# Changing a nanobody against a ModE family regulator

The target is a ModE family transcriptional regulator from Bacteroidota.

Target sequence: MKNQMRDILTNGQFRVNGSLWLEGNGTRFFGPGPVELLQRIEETGSINQAAKKMGMSYKKAWEIVNRLNEIVGSPLVVTATGGEKGGGSSISDDAKQLIEWYLSLRERFRKFMEEESLKLTV

Starting nanobody, numbered sequentially along the chain: QVQLQESGGGLVQPGGSLRLSCAASGFSLFFSRMSWVRQAPGEGREWVSSINALDGEIYYADSVKGRFTIARDNVKNTLYLLMDSLKSDDTAVYYCARSRLMSDRFDSWGQGTQVTVSS

The predicted pose of the binder on its target:
Amino acid sequence: MKNQMRDILTNGQFRVNGSLWLEGNGTRFFGPGPVELLQRIEETGSINQAAKKMGMSYKKAWEIVNRLNEIVGSPLVVTATGGEKGGGSSISDDAKQLIEWYLSLRERFRKFMEEESLKLTV
Amino acid sequence: QVQLQESGGGLVQPGGSLRLSCAASGFSLFFSRMSWVRQAPGEGREWVSSINALDGEIYYADSVKGRFTIARDNVKNTLYLLMDSLKSDDTAVYYCARSRLMSDRFDSWGQGTQVTVSS
């Protein structure tokens, strides 16, 4: 009768929370992880450094990048050949557009979760 | 490897309808701007219709507005062109073409499918 409902009511404010990603054929392939990886590659100029900052292996980082390249059909990470300053990595204009698109979608999702959380507040 | 394969062309009478398909592989249509381009005998290429990557905003050439409908099926990874009220001037080879997100140039083409409008 009273115990479980009272516990819920005394544990504070409820909120809706969630995570947003794209799936294809039942497999996740674009969402918070791949977005962060691309952003850290741009920030550091290095896939290896980006992977280290995320606590993932270099192999895993390359697997993510390669899978994204296949699905998009163009390179999302651009490697400078050993020119004036040697090699380095950056993200393509296509990758920047995908990040912007995802962040816009996530902001709409965040607003939805916020609106639903307000309905839970007394 | 990006590949595009058109199908659905054929002979049709004026006023008839036809649906073209373009099966895509090696990439997802959702992440590309996809277009139909046609080439009539002895003429240059004429852009027909496009659907943008991501948001799917649709554009038509004035010559086909109100008669043609572009659509994409992201599950089947297939682009369509539904052609209604066909005229003899629509006789052409129809190509499916791809552009990258941030490019206005076509970087991949199918082999084309022939549409002939004749009584």
């Amino acid at each position: 009768m009273k115990n479980q409902m009272r516990d819920i009511l005394t544990n504070g404010q409820f909120r809706v929370n969630g995570s947003l990603w794209l799936e294809g054929n039942g497999t996740r392939f674009f969402g918070p992880g791949p977005v962060e990886l691309l952003q850290r590659i741009e920030e550091t100029g290095s896939i290896n450094q980006a992977a280290k900052k995320m606590g993932m292996s270099y192999k895993k980082a390359w697997e993510i990048v390669n899978r994204l390249n296949e699905i998009v059909g163009s390179p999302l990470v651009v490697t400078a050949t050993g020119g004036e300053k040697g090699g380095g990595s950056s993200i393509s204009d296509d990758a920047k557009q995908l990040i912007e698109w995802y962040l816009s979608l996530r902001e709409r999702f965040r607003k939805f979760m916020e609106e639903e959380s307000l309905k839970l507040t007394v | 490897q990006v590949q595009l394969q058109e199908s659905g062309g054929g002979l049709v009478q004026p006023g008839g309808s036809l649906r073209l398909s373009c099966a895509a592989s090696g990439f997802s249509l959702f992440f590309s701007r996809m277009s139909w381009v046609r080439q009539a005998p002895g003429e240059g290429r004429e852009w027909v219709s496009s659907i943008n990557a991501l948001d799917g905003e649709i554009y038509y050439a004035d010559s086909v507005k109100g008669r043609f409908t572009i659509a994409r099926d992201n599950v089947k990874n297939t682009l369509y062109l539904l052609m209604d009220s066909l005229k003899s001037d629509d006789t052409a080879v129809y190509y499916c073409a791809r552009s990258r997100l941030m490019s206005d140039r076509f970087d991949s083409w199918g082999q084309g499918t022939q549409v002939t409008v004749s009584s």

All structures and effects on binding here are a prediction model's estimates, presumably reasonable but not measured.

1. What happens when p.Arg98Leu takes a positive charge out of the binder's CDR3? The candidate ranks lower than the starting design. Arg98 lies against target Gly73 and donates a hydrogen bond to its backbone, which a leucine side chain cannot do. The candidate has no reliable predicted placement, so blaming the lost bond is an inference.

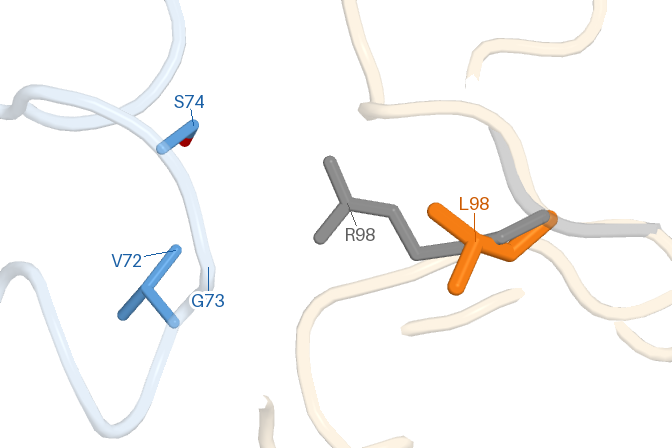
The change p.Arg98Leu is overlaid on the earlier pose, with the old side chain gray, the new one orange and target Val72, Gly73 and Ser74 blue. Only one of the repeated predictions is pictured each time, with dashes for its possible hydrogen bonds; the description keeps to bonds found in a majority of the models.

2. How does an aromatic ring fare further along CDR3, with p.Arg100Tyr? It is predicted to be harmful. Arg100 rests against target Ser74, whereas the tyrosine version cannot be placed with confidence. A flexible, charged side chain may suit this polar loop residue better than a rigid ring.

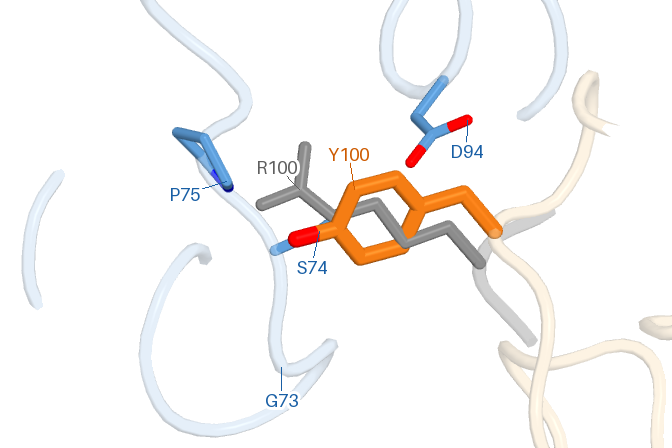
The change p.Arg100Tyr appears beside target Gly73, Ser74, Pro75 and Asp94.

3. What if p.Ser28Thr in CDR1 joins p.Met102Phe and p.Ser103Gly in CDR3? Predicted affinity decreases. In the working design, Ser28 shares a backbone hydrogen bond with target Ile71, and Ser103 has no steady partner. Met102 lies along target Asp93, Asp94 and Gln97, its backbone bonding to Asp94. A stiff ring might fit that helix poorly, or glycine might loosen the loop, but the new arrangement is uncertain and no change is isolated.

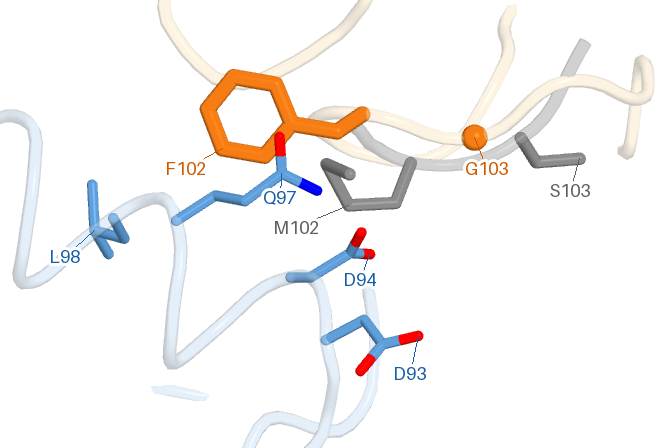
The changes p.Met102Phe and p.Ser103Gly are shown with target Asp93, Asp94, Gln97 and Leu98.

4. Can one hydrophobic residue stand in for another in CDR1, as in p.Phe31Met? The swap is predicted to be damaging. Phe31 meets a nonpolar patch formed by target Phe29, Ile71, Val72 and Leu98. With methionine no dependable complex emerges, perhaps because a thin, flexible chain covers that patch less well than a broad ring.

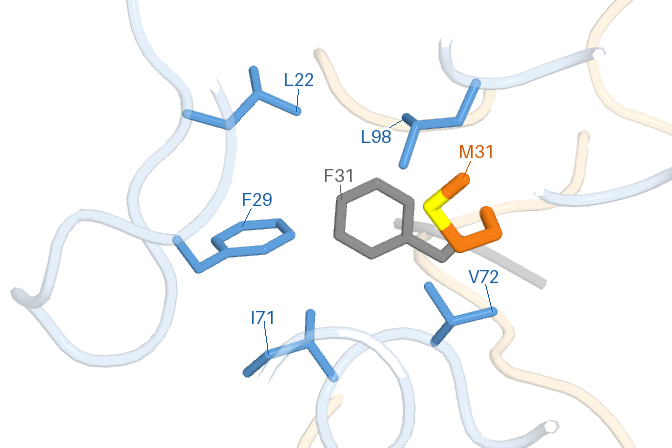
Target Leu22, Phe29, Ile71, Val72 and Leu98 are drawn around p.Phe31Met.

5. What comes of combining p.Gly26Ala and p.Phe27Leu in CDR1 with p.Leu101Ile in CDR3? This candidate ranks lower. Gly26 and Phe27 only graze the target stretch from Glu70 to Gly73, while Leu101 leans on target Asp94. The replacements alter backbone freedom, size and branching together, and their contacts are unresolved, so the cause stays open.

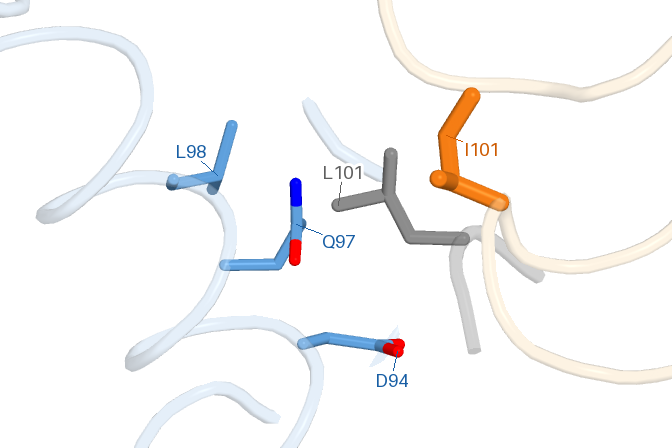
Superimposed on the earlier pose, p.Leu101Ile is seen with target Asp94, Gln97 and Leu98.

6. How is a negative charge received in CDR1, through p.Ser32Asp? Predicted affinity falls. Ser32 just brushes target Val72, and the aspartate version finds no convincing position. A larger, charged group may be costly beside that nonpolar side chain.

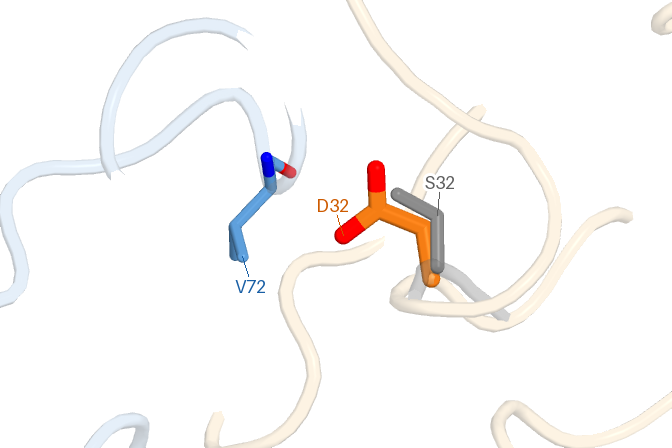
The change p.Ser32Asp is laid onto the earlier pose near target Val72.

7. What does reversing a CDR3 charge with p.Arg98Glu do? It is predicted to be harmful. Glutamate, like leucine, cannot donate the hydrogen bond that Arg98 offers the backbone of target Gly73. The new geometry is uncertain, but the result suggests that being polar is not enough here.

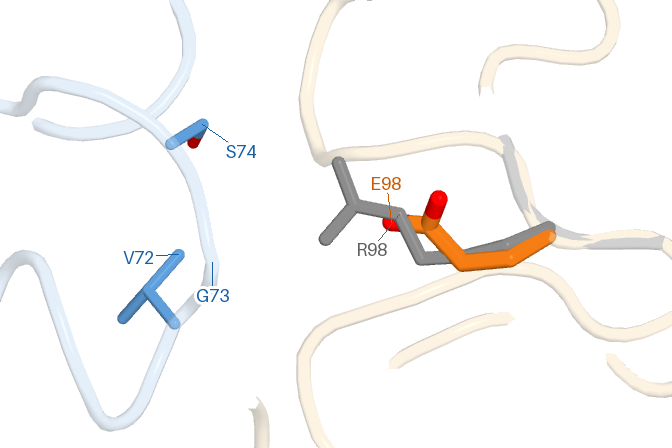
Target Val72, Gly73 and Ser74 accompany p.Arg98Glu, overlaid on the earlier pose.

8. Does a ring without a hydroxyl suit CDR3, as in p.Arg100Phe? The candidate ranks below the working design. Arginine's contact with target Ser74 gives way to a poorly defined complex. Since tyrosine and phenylalanine both lose ground, the hydroxyl is unlikely to be the main problem.

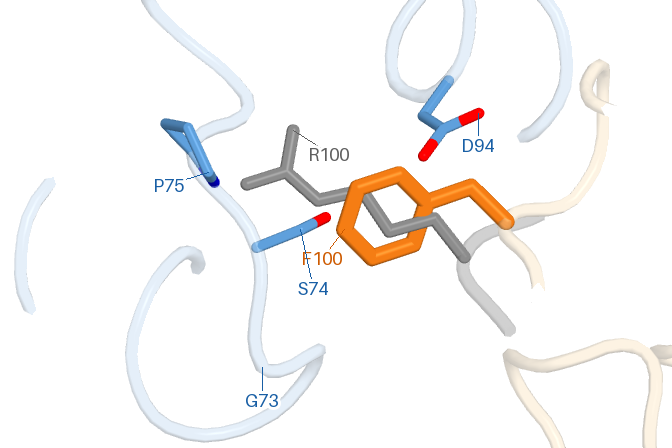
The change p.Arg100Phe is drawn with target Gly73, Ser74, Pro75 and Asp94.

9. And what of a compact, branched side chain there, with p.Arg100Ile? Predicted affinity decreases again. Whether isoleucine keeps the contact with target Ser74 cannot be read from so doubtful a structure. Three uncharged replacements now point toward a need for arginine's charge or reach.

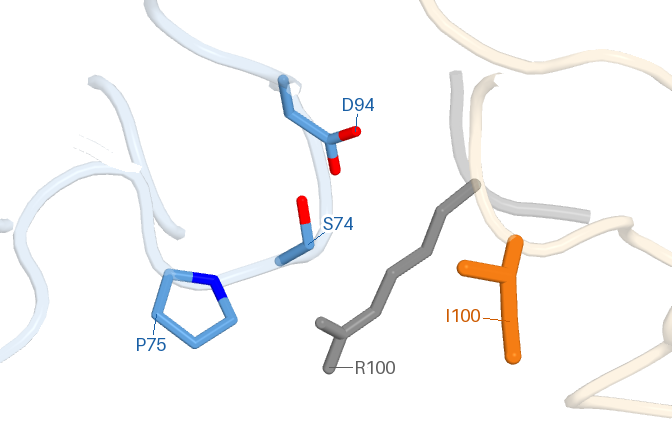
Set onto the earlier pose, p.Arg100Ile appears with target Ser74, Pro75 and Asp94.

10. How does the neighbouring CDR3 position respond to p.Leu101Tyr? The change is predicted to be damaging, so the starting sequence remains the working design. Leu101 sits against the target helix at Asp94. Tyrosine may be too bulky for that spot, though there is no trustworthy placement to confirm it.

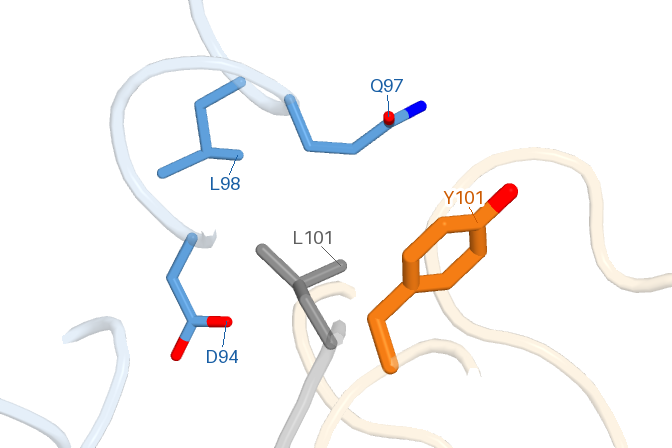
The change p.Leu101Tyr is superimposed on the earlier pose beside target Asp94, Gln97 and Leu98.

11. What follows from enlarging a CDR1 ring with p.Phe27Trp? It is predicted to be advantageous, and this candidate becomes the working design. Where Phe27 only skims target Glu70 through Gly73, Trp27 settles against Val72 and Gly73. The larger indole plausibly reaches surface that phenylalanine leaves uncovered. Across the interface, binder Arg100 gains a salt bridge with target Asp94, a pairing that none of its uncharged replacements could make.

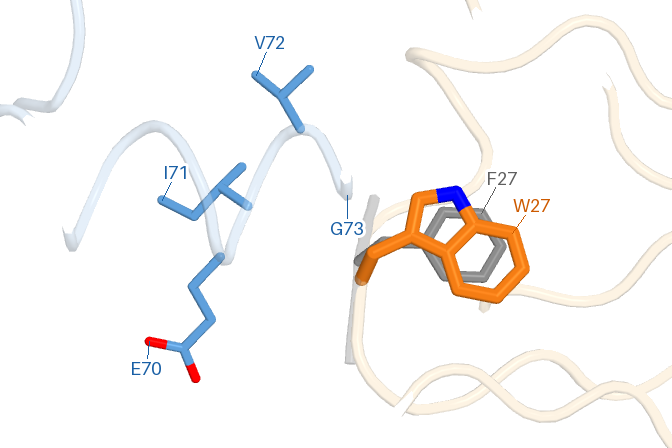
Target Glu70, Ile71, Val72 and Gly73 are shown around p.Phe27Trp.

12. What if the reversion p.Trp27Phe comes with p.Ser28Thr in CDR1 and p.Arg100Gly in CDR3? The candidate ranks far lower. It gives up the indole against target Val72 and Gly73, along with the arginine that touches Ser74 and pairs with Asp94. Threonine could in principle keep the backbone bond to target Ile71, but no clear binding mode remains. The loss cannot be divided among the three changes.

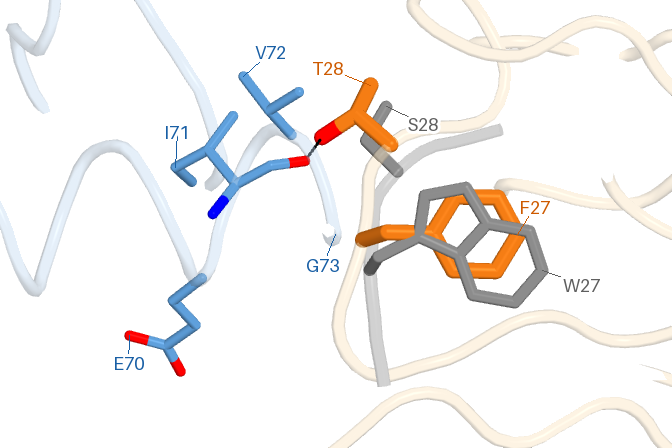
The changes p.Trp27Phe and p.Ser28Thr appear with target Glu70, Ile71, Val72 and Gly73.

13. Can a small hydrogen bond donor serve in CDR3, through p.Arg98Thr? Predicted affinity drops sharply. Arg98 still bonds to the backbone of target Gly73 in the working design, and threonine, whose placement is unreliable, is probably too short to do so. Taken with leucine and glutamate, this suggests that the position needs both length and a donor group.

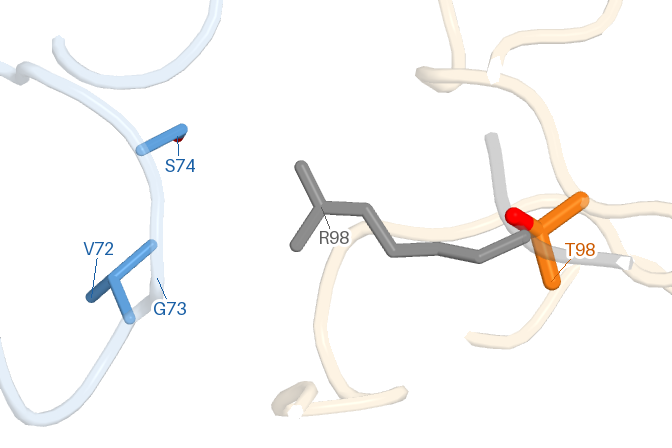
The change p.Arg98Thr is seen beside target Val72, Gly73 and Ser74.

14. What does an acidic residue do in CDR2, with p.Asn52Glu? It is predicted to be helpful and joins Trp27 in the working design. Neither Asn52 nor Glu52 makes steady contact with the target, so the contacts do not explain the gain.

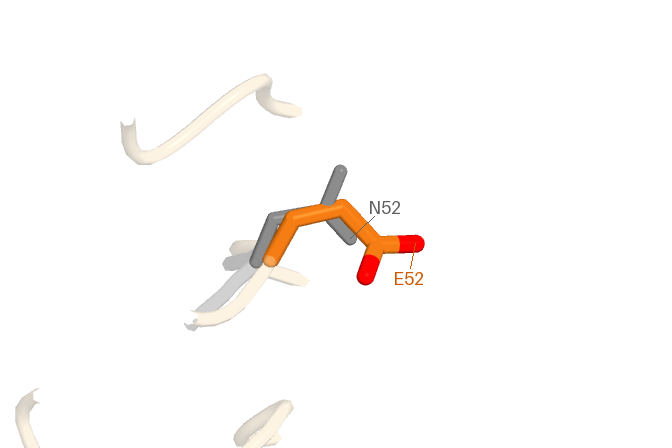
The change p.Asn52Glu is shown with no target residue near enough to draw.

15. How do p.Ser28Leu and p.Leu29Ile in CDR1 fare alongside p.Asp55Glu in CDR2? The candidate ranks higher, and all three enter the working design. Leu28 keeps the backbone hydrogen bond with target Ile71 and adds nonpolar contact with target Phe29 and Ile71. Binder position 29 has no steady partner before or after. Glu55 retains aspartate's hydrogen bond to target Trp101 and, one carbon longer, also lies against that ring and forms a salt bridge with target Arg108. Elsewhere, binder Phe30 gains contact with target Leu22, and binder Leu54 with target Leu98. Both the added packing and the charge pair plausibly help, but no change is tested alone.

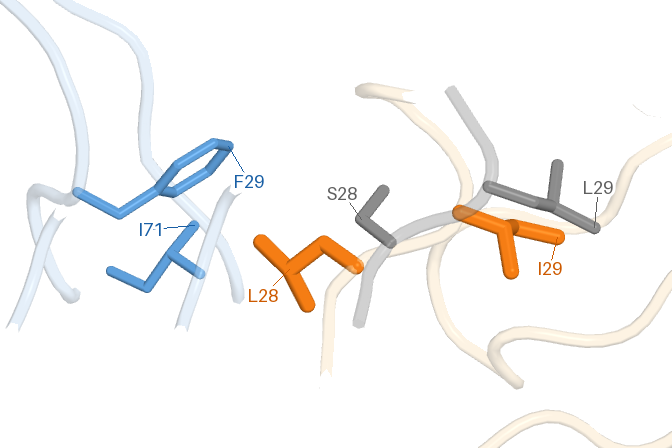
The changes p.Ser28Leu and p.Leu29Ile are drawn with target Phe29 and Ile71.

16. What results from p.Trp27Phe and p.Phe31Arg in CDR1 together with p.Leu54Phe in CDR2? The combination is predicted to be severely damaging. It shrinks the ring that meets target Val72 and Gly73, and enlarges the residue against target Leu98 and Trp101. It also puts a charge where Phe31 covers target Phe29, Ile71, Val72 and Leu98. Burying that charge is a reasonable suspect, but the candidate's position is unresolved and any of the three could contribute.

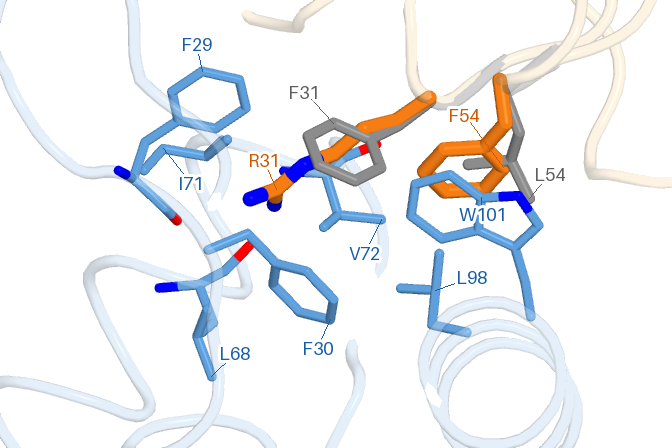
Overlaid on the earlier pose, p.Phe31Arg and p.Leu54Phe appear among target residues including Phe29, Ile71, Val72, Leu98 and Trp101.

17. How does a nonpolar side chain do in CDR1, with p.Ser32Ile? It ranks much lower, leaving the working design as it is. Ser32 makes only glancing contact with target Val72, and although isoleucine seems a chemical match for valine, no credible complex results. Aspartate and isoleucine are both larger than serine, so limited room could explain both outcomes.

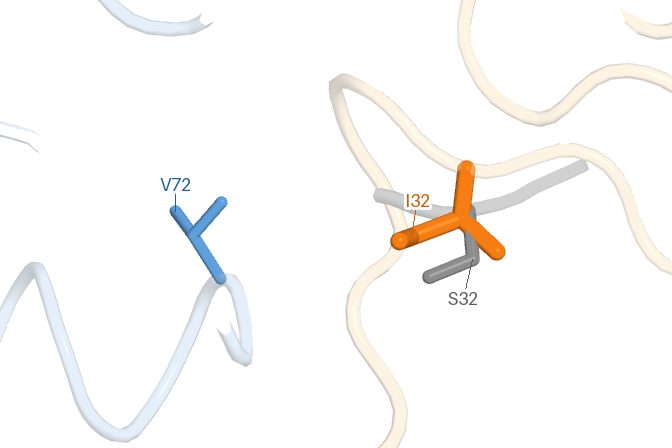
The change p.Ser32Ile is placed on the earlier pose next to target Val72.

The best design overall is candidate 15, which ranks far above the start and has a confidently predicted interface. It carries p.Phe27Trp, p.Ser28Leu, p.Leu29Ile, p.Asn52Glu and p.Asp55Glu.

Final sequence: QVQLQESGGGLVQPGGSLRLSCAASGWLIFFSRMSWVRQAPGEGREWVSSIEALEGEIYYADSVKGRFTIARDNVKNTLYLLMDSLKSDDTAVYYCARSRLMSDRFDSWGQGTQVTVSS

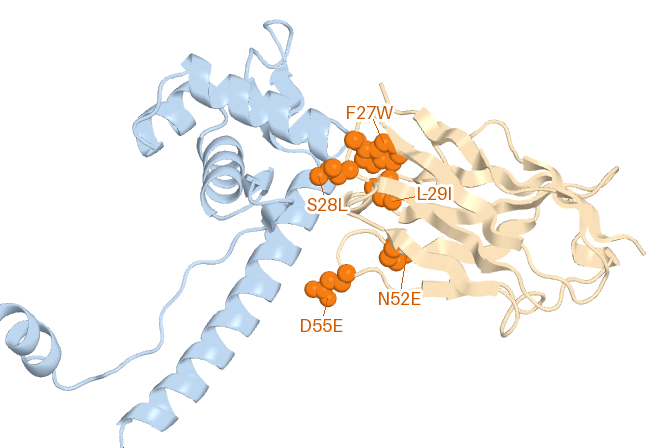
The whole final complex shows the target in pale blue and the binder in pale orange, with side chains that differ from the start as orange spheres.

What, then, does this target want from a binder? In CDR1, the predictions favor broad nonpolar side chains: tryptophan at 27 against target Val72 and Gly73, and phenylalanine at 31 on the patch around target Phe29 and Ile71. Binder Leu28, Phe30 and Leu54 extend that cover, and Glu55 reaches target Trp101 and Arg108, though their separate contributions are untested. Binder Glu52 is favored for no visible reason.

In CDR3, the predictions favor arginine at 98 to bond with the backbone of target Gly73, and arginine at 100 to pair with target Asp94, with binder Leu101 and Met102 lying along that same helix. They argue against replacing either arginine, giving up the ring at 31, putting tyrosine at 101 or enlarging the serine at 32.